Mutating a minibinder against a bacterial GIY-YIG protein

The target is a bacterial GIY-YIG domain-containing protein.

Target sequence: MNFEYIDKLIENCNLAKKAKPIKEFALDINDMSILDNIKNAIYIIEELNGDKQKTFENLKNYKNKKERACPKLNEPSKIMYVGSSKTNLKKRIKEHIGDGSKSTYSLQLKHWFKGEYKITIKIYDDISRNVLQLIEDNLSYQLKPAFGKQGANNKNS

Starting minibinder: QSEDEEMIDFLRGVREGVIKARDGEPTNMYFLDYFLAGPTIDDKNEVIREAEAKIAIYEARVAQ

Modelled complex:
């Protein structure tokens, strides 16, 4: 029997376990020039000094207005979102802040969130999209973010 | 838990996740998104059979 799918998945999982960020920092949202030309990144958006239950309810209420595309609701957590970007990290971060298209699924922060937050950036070098996705998936499993995709089936299952 | 037992647990998780994706059910198997994008029901059935066969190999190794 050919194990092509399984062996490729195992190889990618092993690569994800071994991968280490080459740089890690907290983003200054007032000077995002550091994100220029950054690819292959994981980002974590975390509420600071807030009430995770109220934050969860506030996005739920905002999402129900159907004004802008908002992510899936999971459970209250001070970790609001875990994501990755293979191509244009700066654009993706701007989308979450609320400067993107209303049809693009993101946190939409400036449109509903009044509290403080921190964005941690983890940059990886020369890894495949599959490996980056596995790193993101593992972090999401561990951190259990309040919002966003948690697995293969966010819409059709 | 040995390395072989960890592989069995992993492969069982892959099998369960692909079954759920094939059947349109929610899954917590985040790392399967890439492999499940685009595959037909026949492709998913093939991955399930691969996982089952590989589990049997590792189970035999643990049993000796």
């Amino acid at each position: 029997m050919n194990f092509e799918y399984i062996d490729k998945l195992i190889e990618n999982c092993n690569l994800a376990k071994k991968a280490k960020p080459i740089k890690e920092f907290a983003l200054d949202i007032n000077d995002m020039s550091i994100l220029d030309n950054i690819k292959n990144a994981i980002y974590i958006i975390e509420e600071l000094n807030g009430d995770k239950q109220k934050t969860f309810e506030n996005l739920k209420n905002y999402k129900n207005k159907k004004e802008r595309a908002c992510p899936k609701l999971n459970e209250p957590s001070k970790i609001m979102y875990v994501g990755s970007s293979k191509t244009n990290l700066k654009k993706r971060i701007k989308e979450h802040i609320g400067d993107g298209s209303k049809s693009t699924y993101s946190l939409q922060l400036k449109h509903w969130f009044k509290g403080e937050y921190k964005i941690t950036i983890k940059i990886y070098d020369d890894i495949s999209r599959n490996v980056l996705q596995l790193i993101e998936d593992n972090l999401s499993y561990q951190l259990k973010p309040a919002f966003g995709k948690q697995g293969a089936n966010n819409k059709n299952s | 838990q040995s390395e072989d037992e960890e592989m069995i647990d992993f492969l069982r998780g892959v099998r369960e996740g692909v079954i759920k994706a094939r059947d349109g059910e929610p899954t917590n198997m985040y790392f399967l998104d890439y492999f499940l994008a685009g595959p037909t029901i026949d492709d998913k059935n093939e991955v399930i059979r691969e996982a089952e066969a590989k589990i049997a190999i590792y189970e035999a190794r643990v049993a000796q």

Every structure here is a computer model, and whether a mutation strengthens, weakens or maintains binding is calculated rather than measured.

1. Q: What happens when we mutate the binder's leucine 11 to methionine in helix 1 and tyrosine 30 to glutamine in helix 2? The starting design has no reliable placement on the target, so neither residue has known partners.

A: The pair is predicted to be deleterious, and we keep the starting design. The variant is not reliably placed either, so contacts cannot explain the result.

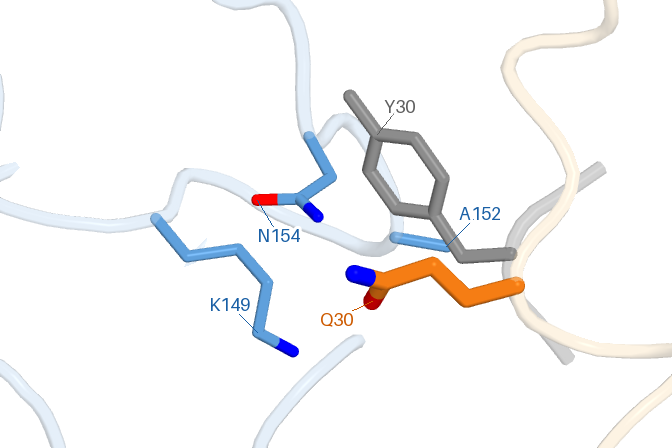
Tyrosine 30 to glutamine in overlaid models, with the old side chain in gray, the new one in orange and the target's Lys149, Ala152 and Asn154 in blue. Throughout, dashed lines are the polar contacts of just the one model drawn; the text counts only contacts that most of the models share.

2. Q: How does the starting design respond to leucine 11 to alanine, plus valine 47 to phenylalanine in helix 3? Neither has established contacts.

A: It comes out behind in the prediction. One side chain shrinks and the other grows, and either might upset packing, but with the binder's position still uncertain that is only a guess.

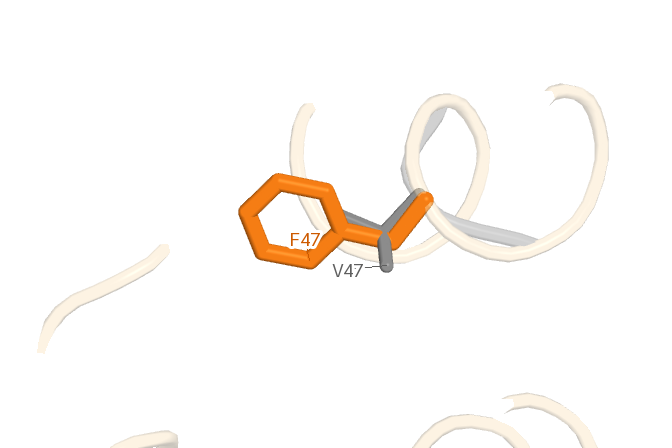
Valine 47 to phenylalanine in overlaid models, with no target residue near enough to draw.

3. Q: What about phenylalanine 31 to leucine in helix 2, with glutamate 50 to valine in helix 3? Their partners in the starting design are also unknown.

A: This is a predicted loss, so both mutations are dropped. The binder gives up an aromatic ring and a negative charge, and no dependable model of the complex shows which matters.

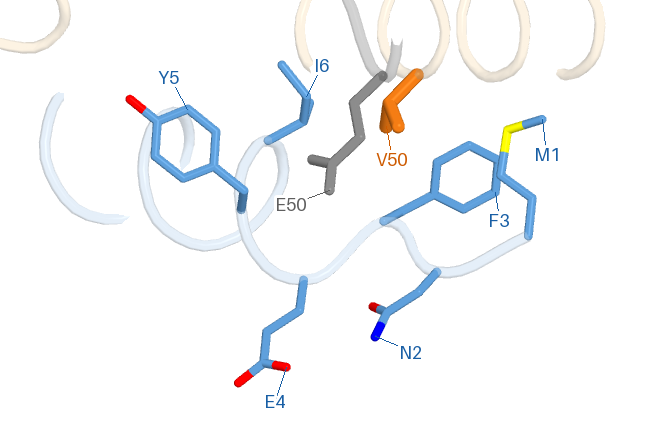
Glutamate 50 to valine, beside the target's Met1 through Ile6.

4. Q: Suppose we change proline 26 to arginine in a loop and alanine 53 to lysine in helix 3, two more sites without known contacts?

A: The result is a poorer predicted binder than the starting design, which stays. The two added positive charges bring no settled binding position, and the cause of the loss is unclear.

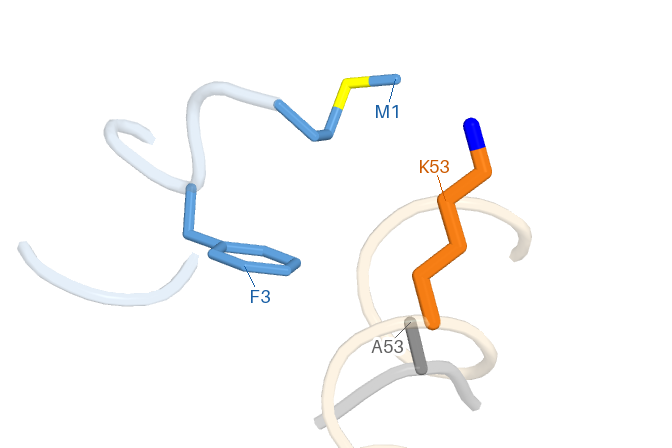
Alanine 53 to lysine, with the target's Met1 and Phe3.

5. Q: What if both mutations fall in that loop, proline 26 to glycine and asparagine 28 to glutamate? Neither original residue has an assigned partner.

A: The predicted gain is large, and this becomes the best design so far. The binder now has a well-defined place on the target. Gly26 makes no lasting contact, while Glu28 rests against the target's Ala152 and forms a hydrogen bond with it, backbone to backbone. Trading rigid proline for flexible glycine may let the loop reach that position, though the two mutations cannot be credited separately.

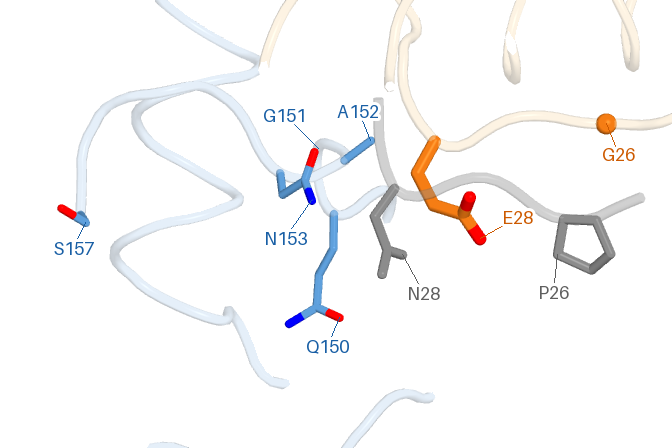
Proline 26 to glycine and asparagine 28 to glutamate, with target residues including Gln150, Gly151 and Ala152.

6. Q: Building on Gly26 and Glu28, what do glutamate 6 to lysine, tyrosine 34 to phenylalanine and aspartate 43 to glutamine do? Glu6 in helix 1 has no regular partner. Tyr34 in helix 2 lies against the target's Arg129 and Gln133, and Asp43 in helix 3 touches and hydrogen-bonds to the target's Tyr5.

A: They are predicted to be highly damaging and are discarded. The binder's placement becomes uncertain again. Two polar groups at the interface change together, and either could be responsible, as could the charge reversal.

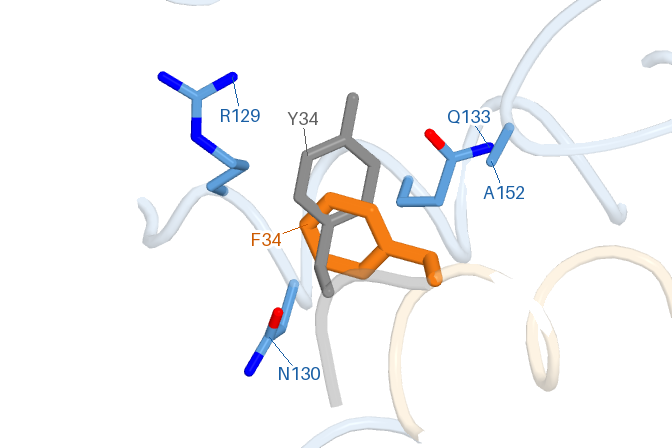
Tyrosine 34 to phenylalanine, with the target's Arg129, Asn130, Gln133 and Ala152.

7. Q: How about glutamate 6 to glutamine, glutamate 28 to lysine and alanine 53 to valine? Glu6 has no stable contact, Glu28 pairs with the target's Ala152, and Ala53 sits against the target's Met1 and Phe3.

A: This design falls far behind in the prediction and has no trustworthy docked position. A positive charge at 28 may suit this lysine-bearing part of the target poorly, or valine may crowd the space that alanine fills.

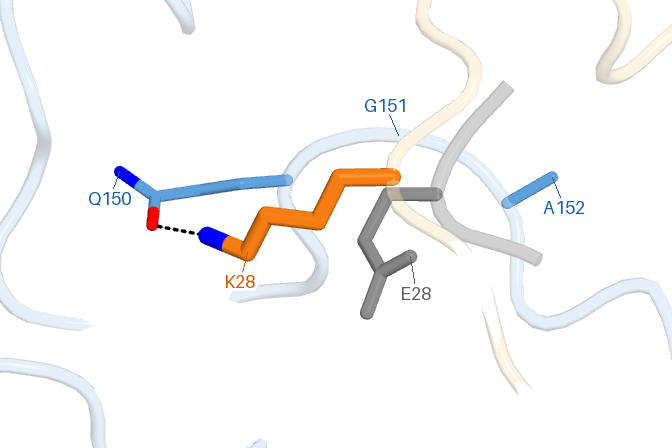
Glutamate 28 to lysine, near the target's Gln150, Gly151 and Ala152.

8. Q: What if we leave Glu6 alone and make only tyrosine 34 to phenylalanine and aspartate 43 to glutamine? These residues meet the target's Arg129 and Gln133, and its Tyr5, respectively.

A: The predicted loss is again large, with no reliable placement. Design 6 therefore did not need its lysine to fall behind, but we cannot yet separate the other two mutations.

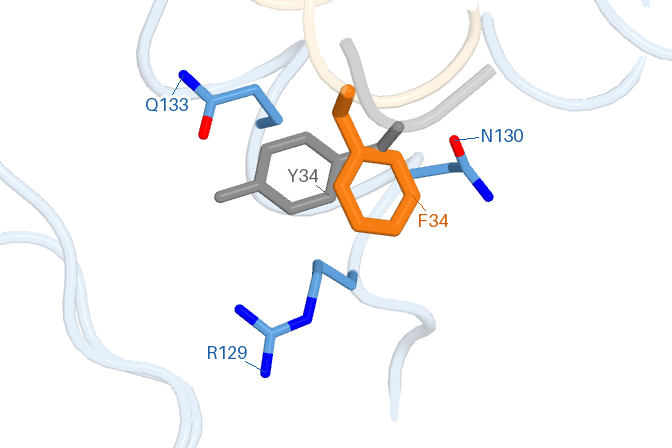
Tyrosine 34 to phenylalanine, overlaid on the earlier complex with the target's Arg129, Asn130 and Gln133.

9. Q: What comes of glutamate 28 to proline with aspartate 43 to glutamate? Glu28 makes the backbone bond to the target's Ala152, and Asp43 bonds to the target's Tyr5.

A: The pair is predicted to be strongly deleterious, and the binder no longer docks convincingly. Proline restricts the backbone and has no amide hydrogen to donate, which could disrupt the pairing with Ala152. The longer acid at 43 may also contribute.

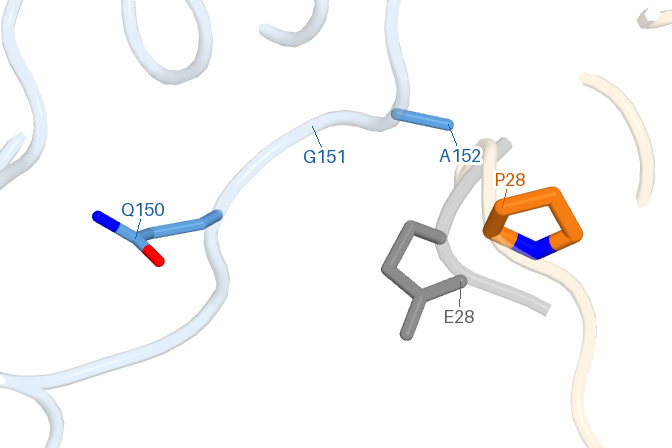
Glutamate 28 to proline, overlaid on the earlier complex with the target's Gln150, Gly151 and Ala152.

10. Q: With Asp43 retained, how do glutamate 6 to lysine and tyrosine 34 to phenylalanine fare? Of the two original residues, only Tyr34 consistently touches the target, at Arg129 and Gln133.

A: This is a much poorer predicted binder, and its position is unresolved. Phenylalanine 34 is the mutation shared with designs 6 and 8, which suggests that tyrosine's hydroxyl matters beside those polar target residues.

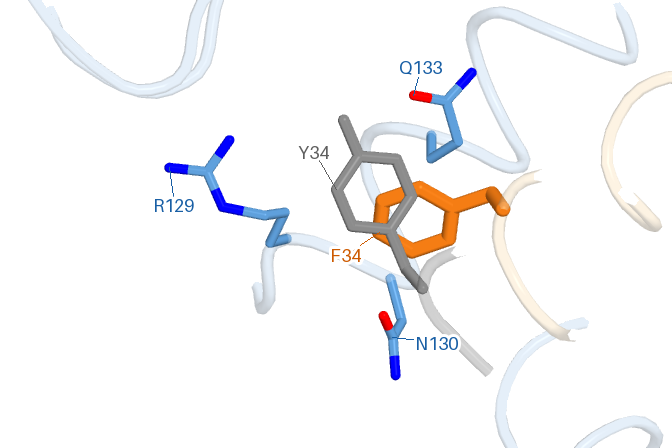
Tyrosine 34 to phenylalanine, with the target's Arg129, Asn130 and Gln133.

11. Q: What about phenylalanine 10 to tyrosine, phenylalanine 35 to tyrosine and arginine 49 to leucine? Phe10 in helix 1 contacts the target's Leu9 and Cys13. Phe35 in helix 2 lies on the target's Tyr5 and Leu9 and has a backbone hydrogen bond to its Asn130. Arg49 in helix 3 only grazes the target's Met1.

A: The trio is predicted to be very damaging, leaving no clear binding arrangement. Burying hydroxyls against a largely hydrophobic surface is a plausible cost, although the leucine cannot be ruled out.

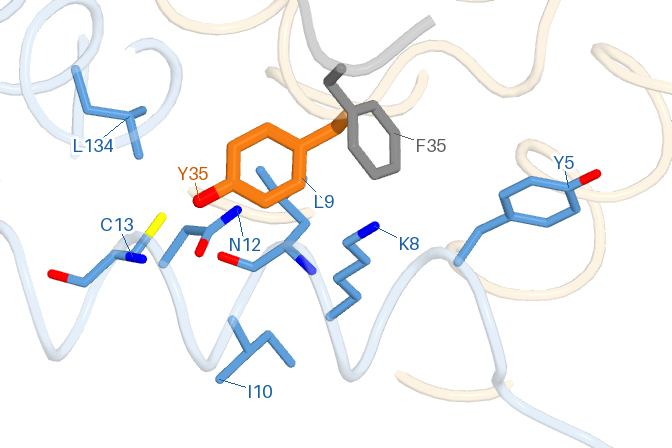
Phenylalanine 35 to tyrosine, overlaid on the earlier complex with target residues including Tyr5, Lys8, Leu9 and Leu134.

12. Q: What happens in helix 3 with glutamate 46 to arginine and glutamate 50 to lysine? Glu46 leans on the target's Tyr5. Glu50 contacts the target's Phe3, Tyr5 and Ile6 and hydrogen-bonds to the backbone of its Glu4, Tyr5 and Ile6.

A: The prediction is a large loss, with the placement again in doubt. Those target residues begin a helix, where exposed backbone NH groups favor a negative partner. Glutamate probably caps this helix end, which lysine cannot do, and Arg46 adds more positive charge nearby.

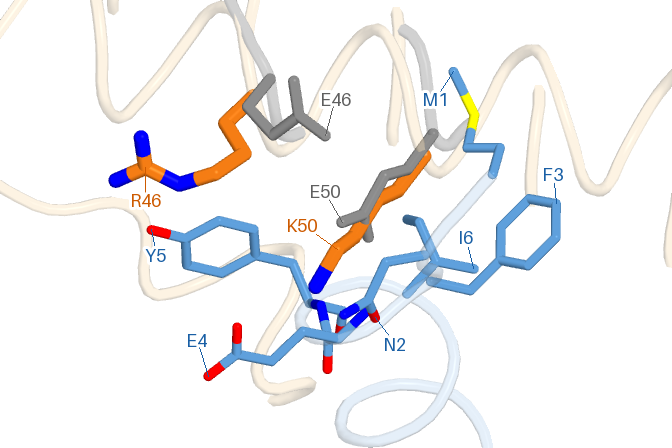
Glutamate 46 to arginine and glutamate 50 to lysine, overlaid on the earlier complex with the target's Met1 through Ile6.

13. Q: How does glutamate 28 to aspartate combine with tyrosine 34 to phenylalanine? Glu28 sits at the target's Ala152, and Tyr34 at its Arg129 and Gln133.

A: The design comes out far behind in the prediction, without a dependable position, so design 5 remains the best design so far. Phenylalanine 34 has accompanied large predicted losses before, so we learn little about the shorter acid at 28.

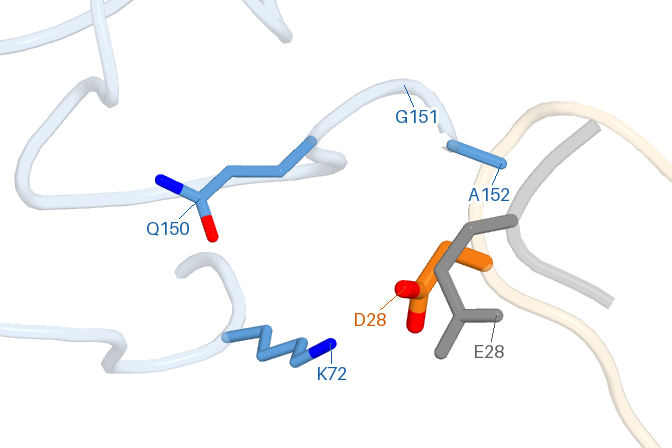
Glutamate 28 to aspartate, overlaid on the earlier complex with the target's Lys72, Gln150, Gly151 and Ala152.

14. Q: What do aspartate 33 to methionine, proline 39 to phenylalanine and aspartate 43 to glutamine do together? Asp33 in helix 2 and Pro39 in the following loop have no persistent target contacts, while Asp43 touches and hydrogen-bonds to the target's Tyr5.

A: They are predicted to be highly advantageous, and all three enter the best design so far. Phe39 now lies against the target's Tyr5, Gln43 just brushes it, and Met33 has no regular partner. The new aromatic contact may outweigh the lost hydrogen bond, though no mutation is tested alone. Glutamine is acceptable at 43 in this setting, which points further toward phenylalanine 34 in designs 6 and 8.

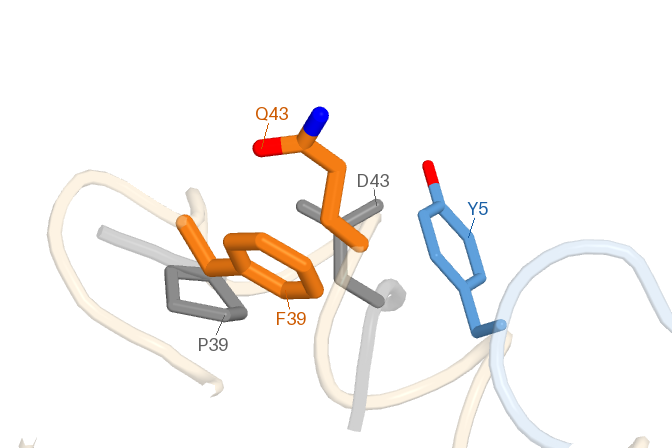
Proline 39 to phenylalanine and aspartate 43 to glutamine, with the target's Tyr5.

15. Q: Starting from design 14, what follows from glutamate 6 to arginine and alanine 21 to leucine? Both are in helix 1, and neither keeps contact with the target.

A: The pair is predicted to be beneficial and joins the best design so far. Neither new side chain holds a target contact, so the interface does not explain the gain. An effect on the binder's own fold or overall charge is possible.

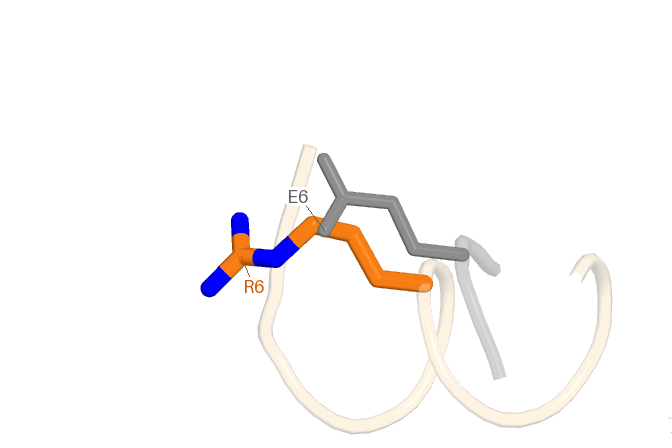
Glutamate 6 to arginine, with no target residue close enough to show.

16. Q: What about lysine 20 to glycine in helix 1, with glutamate 50 to aspartate? Lys20 has no lasting target contact, while Glu50 nestles against the target's Phe3, Tyr5 and Ile6 and bonds to the backbone at the start of that helix.

A: This is a far poorer predicted binder, no longer reliably placed, and both mutations are dropped. Aspartate keeps the charge but is one carbon shorter, so it may not reach the same backbone groups. Glycine may also destabilize helix 1.

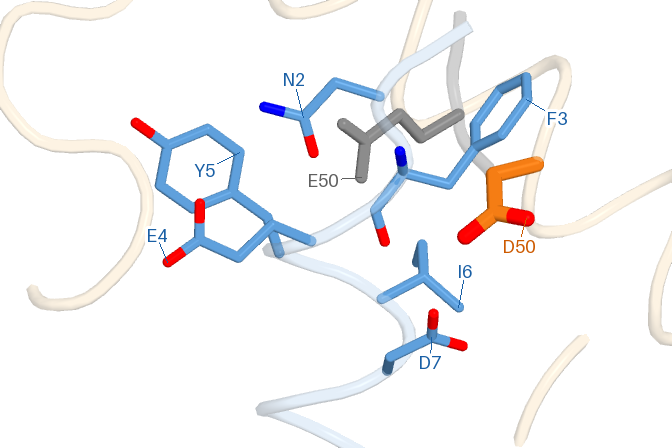
Glutamate 50 to aspartate, with the target's Asn2 through Asp7.

The best design overall is design 15, a far better predicted binder than the start, with a confidently modelled interface. It carries Arg6, Leu21, Gly26, Glu28, Met33, Phe39 and Gln43.

Final sequence: QSEDERMIDFLRGVREGVIKLRDGEGTEMYFLMYFLAGFTIDQKNEVIREAEAKIAIYEARVAQ

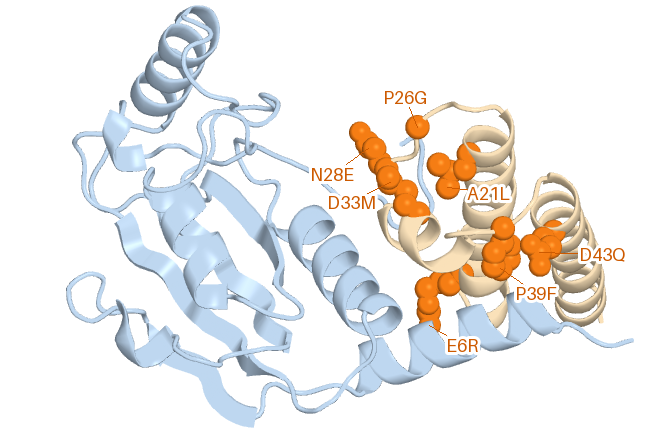
The final complex, with the target in pale blue, the binder in pale orange and side chains that differ from the start as orange spheres.

So what does this target want from a binder? The predictions favor hydrophobic cover for its first helix and the residue just before it. The binder's Met7, Phe10, Leu11 and Val14 cover the target's Ile10, Cys13, Ile6 and Leu9, respectively. The binder's Phe31 and Phe35 also meet Leu9, while its Phe35, Phe39, Glu46 and Val47 surround the target's Tyr5. In helix 3, Ala51 touches the target's Ile6, and Ala53 and Ile57 touch its Phe3.

The models also favor precisely placed polar groups. The binder's Glu50 caps the target's first helix, and its Lys54 forms a salt bridge with the target's Asp7. In the final model, the binder's Glu28 adds a salt bridge with the target's Lys72 to its backbone bond with Ala152, and the binder's Tyr34 hydrogen-bonds to the target's Arg129. Backbone hydrogen bonds also link the binder's Tyr30 and Phe31 to the target's Asp137, and its Phe35 to the target's Asn130.

The predictions argue against removing the hydroxyl at binder position 34, shortening or reversing the acid at 50, placing lysine or proline at 28, and adding hydroxyls at 10 and 35. Each of these mutations is only seen in combination with others, so the warnings are inferences, best supported at positions 34 and 50.